The target was an HPt domain-containing protein from Bacteroidota, possibly a single domain of it.

Target sequence: MESTYKHIDLTYVTEIADGNNDLIRELVTIFKSQVIEYRAEFYLHLNNENWESLGALAHKAKSSVAVMGIKILAADLKRLELLAREAKDISVYPEIVKSFDIITNEAVVELDDYVSKLD

Starting nanobody (VHH), numbered sequentially rather than by an antibody scheme: QVQLVESGGGLVQPGRSLRLSCAASGYLFRFLDIAWYRQAPGKQRELVASIDSDGDTKYADSVKGRFTISRDNGKNTVYLQMNSLKPEDTAVYYCNVELFGYWGQGTQVTVSS

All structures and binding outcomes described here were computed, and none was measured.

The first candidate introduced D54L and D56Y into CDR2 and ranked worse than the starting design. It exchanged two acidic side chains for larger, uncharged ones. Neither nanobody could be placed reliably on the target, so no contact explained the difference.

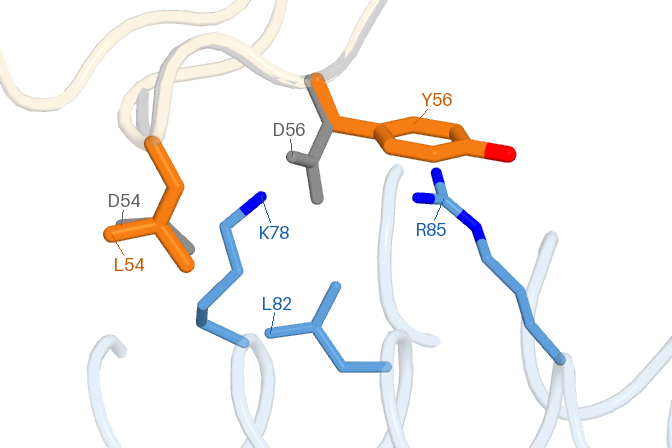
D54L and D56Y near the target's Lys78, Leu82 and Arg85, with the old binder laid onto the new pose, old side chains in gray, new ones in orange and target residues in blue. In every panel, a dashed line is a polar contact in that particular model; the text follows the consensus of the predictions, so the two can differ.

With L28Y in CDR1 and F100V in CDR3, predicted binding was weaker than at the start. One loop gained an aromatic ring and the other lost one, but the binding mode remained uncertain and neither mutation could be singled out.

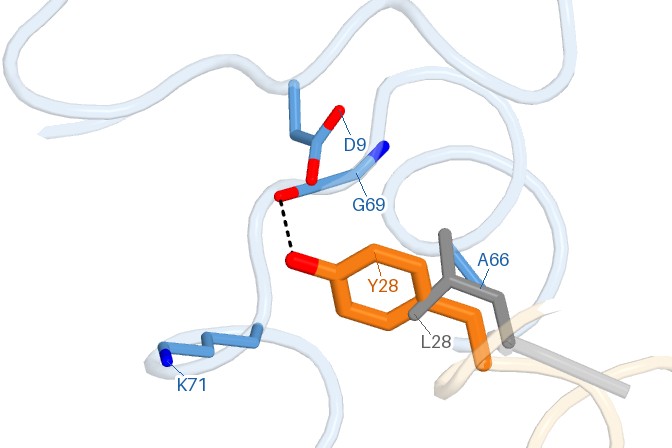
L28Y near the target's Asp9, Ala66, Gly69 and Lys71, with the old binder superimposed on the new pose.

D52H, in CDR2, was inferior to the starting design by the score. Removing the negative charge may have been costly, although there was no dependable pose in which to check this.

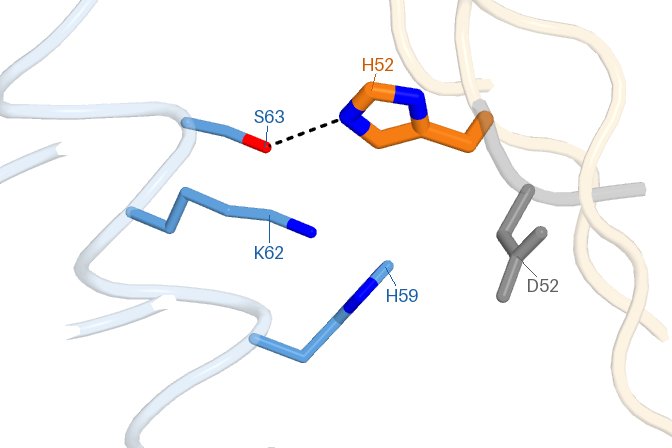
D52H with the target's His59, Lys62 and Ser63.

F31P in CDR1 and L99Q in CDR3 left predicted affinity about the same. Both removed hydrophobic side chains, but with the nanobody's placement still unresolved, this said little about either position. The starting design remained the best design so far.

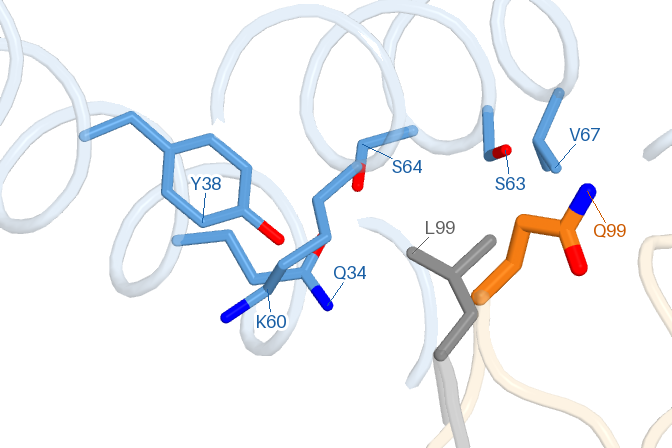
L99Q among the target's Gln34, Tyr38, Lys60, Ser63, Ser64 and Val67.

The candidate carrying only L28R, in CDR1, was predicted to bind far more tightly. The nanobody now had a well-defined pose, in which its Arg28 lay against the target's Glu15, Ile16 and Asp18 and formed a backbone-to-backbone hydrogen bond with Ile16. Arginine probably suited this acidic helix end because it combines a positive charge with a long, flexible stem that can pack. This became the best design so far.

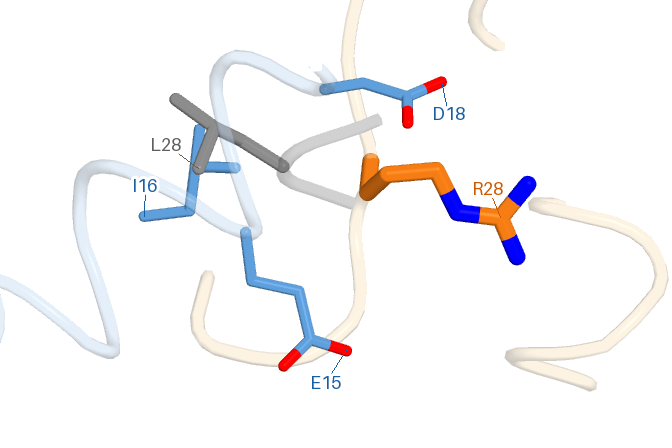
L28R beside the target's Glu15, Ile16 and Asp18, with the old binder laid onto the new pose.

Predicted affinity rose when F31Y in CDR1 and S53A in CDR2 were added. The binder's Phe31 had rested on the target's Tyr12, Glu15 and Ile16, and Tyr31 kept that packing while adding a hydrogen bond to Glu15. Position 53 had no consistent target contact before or after, so the new hydroxyl was the likelier cause, though it was not tested alone. Elsewhere, the binder's Val2 lost its packing on the target's Leu23, as did the binder's Tyr27 on Ile16. Both mutations were carried forward.

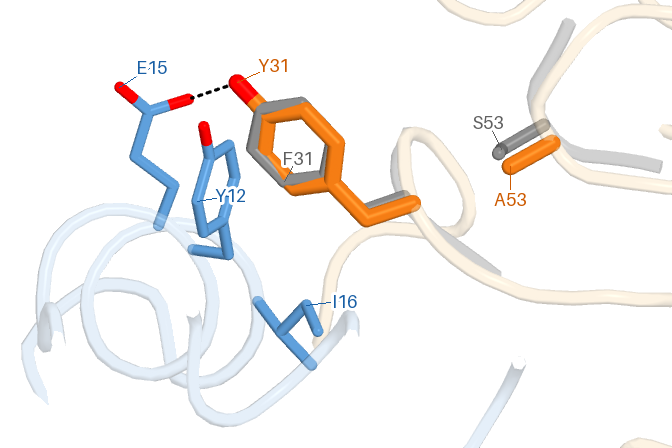
F31Y and S53A, shown with the target's Tyr12, Glu15 and Ile16.

R30Y, in CDR1, ranked worse than the best design so far. The binder's Arg30 had formed a salt bridge with the target's Glu15, whereas Tyr30 only grazed Glu15 and Ile16. The loss of a positive charge beside an acidic patch was a plausible cause.

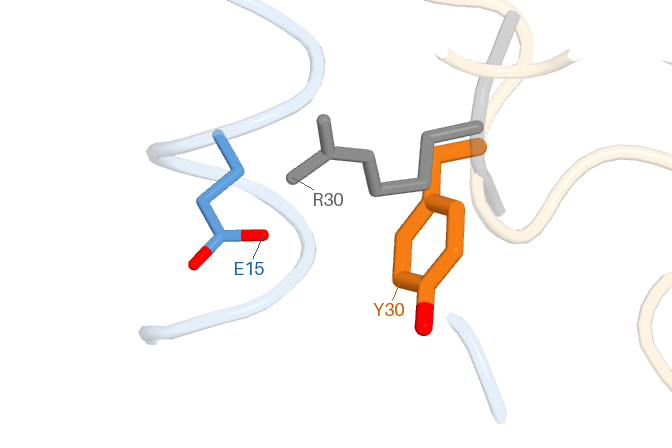
R30Y next to the target's Glu15.

Combining Y31K in CDR1 with Y102H in CDR3 made predicted binding far weaker. The binder's Tyr31 had supplied ring packing and a hydrogen bond to the target's Glu15, and its Tyr102 had hydrogen-bonded to the target's Glu26. With both replaced, the pose was no longer reliable. Lysine's charge might have complemented Glu15, but it offers no flat ring to lay on Tyr12 and Ile16. The share due to each mutation was unknown.

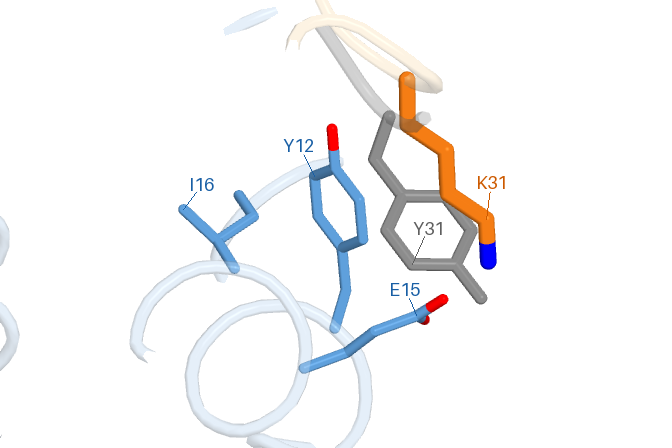
Y31K with the target's Tyr12, Glu15 and Ile16.

The candidate with R28N and D33F, both in CDR1, ranked far worse. The binder's Asn28 kept the backbone hydrogen bond with the target's Ile16 and added one to the backbone of Glu15, but it lacked arginine's charge and its packing on Asp18. At binder position 33, aspartate's hydrogen bond to the target's Ser63 gave way to phenylalanine packing on His59. Either loss could have mattered, and keeping the backbone bond was evidently not enough.

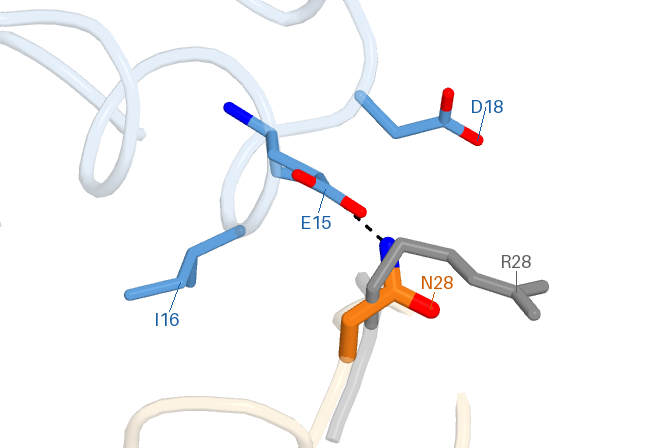
R28N beside the target's Glu15, Ile16 and Asp18.

F100M and G101N, neighbors in CDR3, gave stronger predicted binding. The binder's Phe100 had packed on the target's Leu27, and Met100 reached both Leu27 and Ile30, perhaps because a flexible chain fitted this hydrophobic helix face better than a rigid ring. Position 101 made no lasting contact as glycine or asparagine, though an effect on loop shape could not be excluded. The binder's Arg28 also gained packing on the target's Ile16, while a backbone hydrogen bond between the binder's Leu99 and the target's Gln34 disappeared. This candidate became the best design so far.

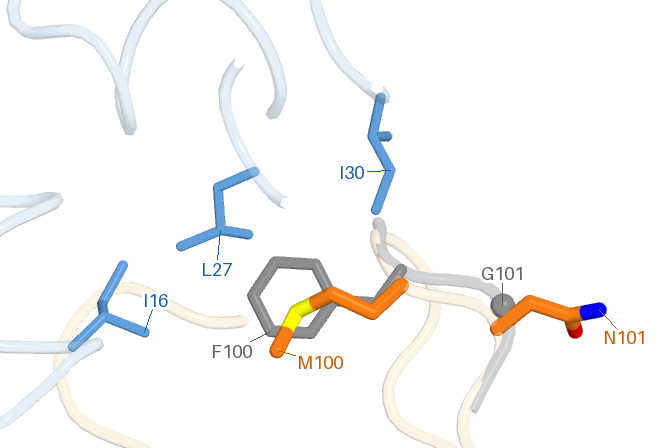
F100M and G101N with the target's Ile16, Leu27 and Ile30.

Predicted affinity fell sharply with G26K and R28W in CDR1. The binder's Trp28 merely brushed the target's Glu15, giving up arginine's packing on Glu15, Ile16 and Asp18 and the backbone bond with Ile16. Binder position 26 stayed peripheral, moving from faint contact with the target's Ala17, Asn20 and Leu23 to faint contact with Asp18. The bulky, uncharged ring at 28 looked the likelier problem, but replacing a glycine could also have strained the loop.

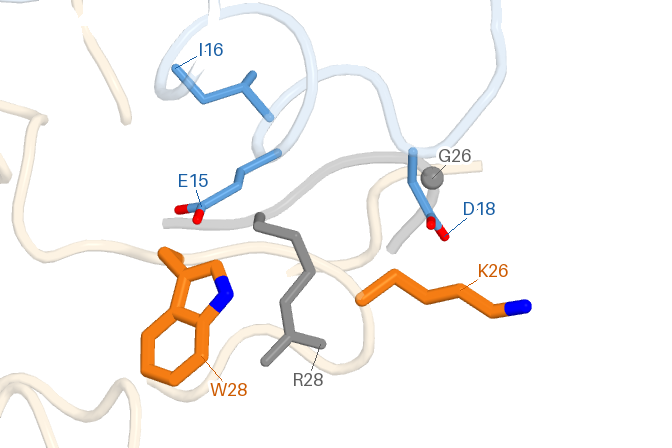
R28W and G26K near the target's Glu15, Ile16 and Asp18.

R30Y, now made in the design containing Met100 and Asn101, was predicted to bind more weakly. Here the binder's Arg30 had only skimmed the target's Glu15 and Ile16, while Tyr30 packed on Glu15, so direct contacts did not explain the result. Together with the earlier R30Y candidate, this suggested that the positive charge helped even without a salt bridge.

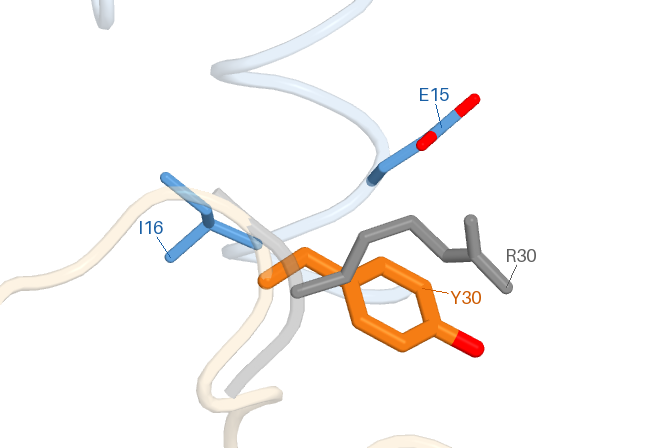
R30Y with the target's Glu15 and Ile16.

Y27G in CDR1 together with Y102I in CDR3 was inferior by the score. The binder's Tyr27 had packed on the target's Leu23, whereas Gly27 made only glancing contact with Ile16 and Leu23. The binder's Ile102 had no persistent contact to replace tyrosine's hydrogen bond to the target's Glu26. The binder's Val2 regained packing on Leu23, apparently too little to offset the combined losses.

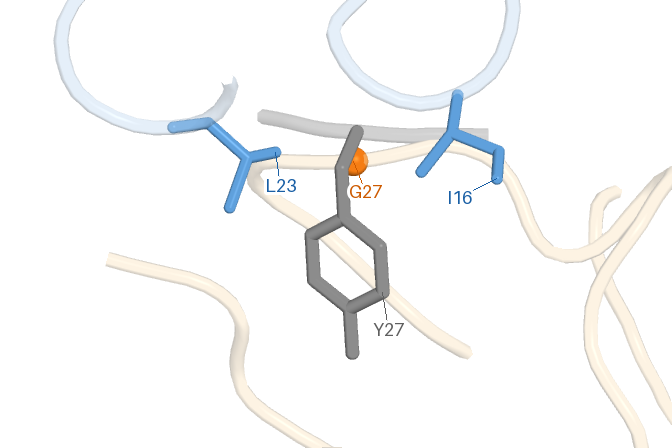
Y27G near the target's Ile16 and Leu23.

A candidate with R28K in CDR1 and D56G in CDR2 ranked about level with the best design so far. The binder's Lys28 retained packing on the target's Glu15 and Asp18 and the backbone bond with Ile16. It lost the packing on Ile16 but formed a salt bridge with Asp18. The binder's Asp56 had been only marginally in touch with the target's Lys78, and Gly56 made no regular contact. Unless the mutations offset each other, either long basic side chain could serve at 28. Neither mutation was kept.

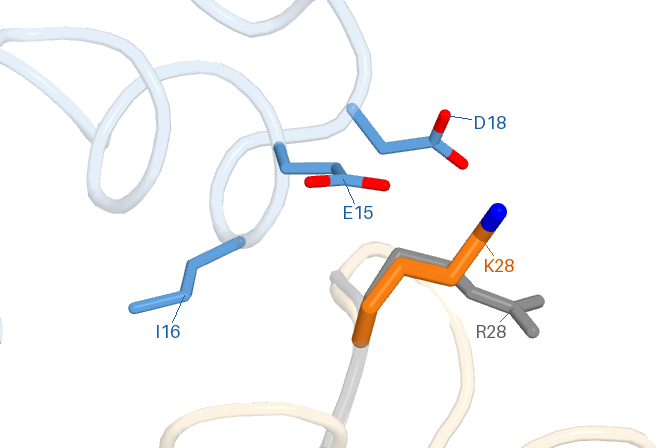
R28K beside the target's Glu15, Ile16 and Asp18.

Predicted binding was far weaker with Y31D in CDR1 and M100I in CDR3. The candidate had no trustworthy pose, so its contacts could not be read. The binder's Asp31 removed the ring that had covered the target's Tyr12, Glu15 and Ile16 and may have been repelled by Glu15. Its shorter, branched Ile100 may also have fitted the target's Leu27 and Ile30 less well than methionine. These effects could not be separated.

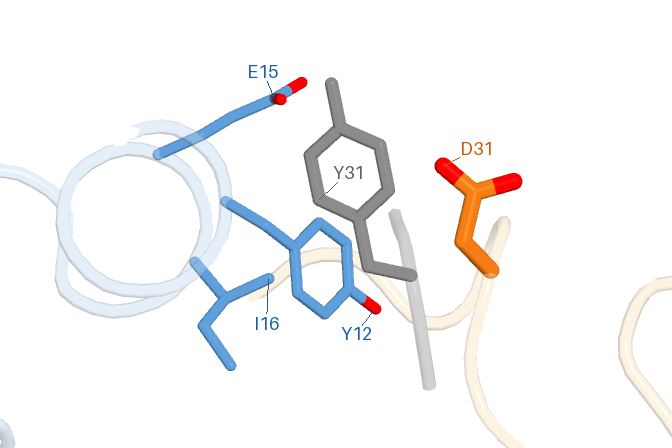
Y31D with the target's Tyr12, Glu15 and Ile16.

F29L and I34V, both in CDR1, ranked better and were kept. Neither position touched the target consistently before or after. The only new interaction brought the binder's Lys58 close to the target's Arg85, a like-charge pairing that would not be expected to help. The contacts therefore left the gain unexplained, though the smaller side chains may have changed how the loop sat against the nanobody's core.

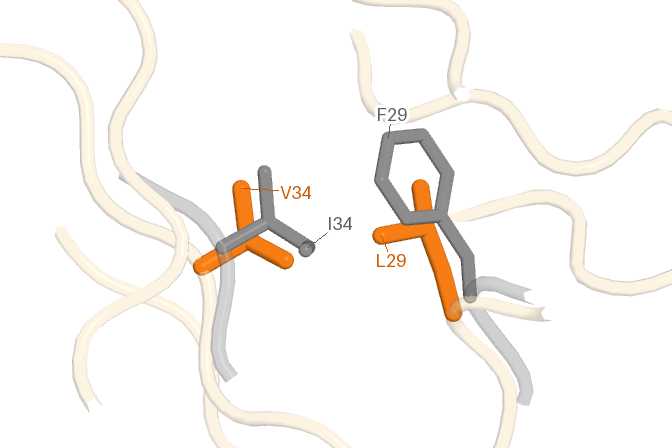
F29L and I34V, with no target residue close enough to be drawn.

That candidate was the best overall. It carried L28R, F29L, F31Y, I34V, S53A, F100M and G101N, had a confidently modelled interface, and was predicted to bind far more tightly than the starting design.

Final sequence: QVQLVESGGGLVQPGRSLRLSCAASGYRLRYLDVAWYRQAPGKQRELVASIDADGDTKYADSVKGRFTISRDNGKNTVYLQMNSLKPEDTAVYYCNVELMNYWGQGTQVTVSS

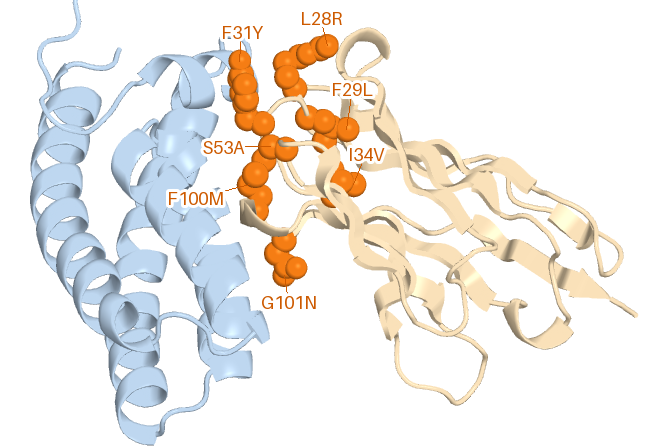
The whole final complex, with the target in pale blue, the binder in pale orange and side chains that differ from the start as orange spheres.

The predictions favored a CDR1 that matched the target's mixed acidic and hydrophobic patch at Tyr12, Glu15, Ile16 and Asp18. They called for a long basic side chain at binder position 28, arginine or probably lysine, with its backbone bonded to the target's Ile16. At 31 they favored tyrosine, which both packed and hydrogen-bonded to Glu15, and at 30 they preferred arginine to tyrosine. Hydrophobic side chains covered the nearby helical surface, with the binder's Tyr27 on the target's Leu23, Leu32 on Ile16, Met100 on Leu27 and Ile30, and Leu99 on Ser64 and Val67.

Acidic binder residues completed the modelled interface: Asp33 hydrogen-bonded to the target's Ser63, while Asp52 and Asp54 formed salt bridges with Lys62 and Lys78. Candidates that replaced any of these ranked worse, although the Asp52 and Asp54 tests came before there was a reliable pose. The predictions also disfavored candidates with an aromatic or short neutral residue at binder position 28, a charged residue at 31, or the tyrosines at 27 and 102 removed. Most of these warnings came from paired mutations, so they were firmer for the combinations than for any single change.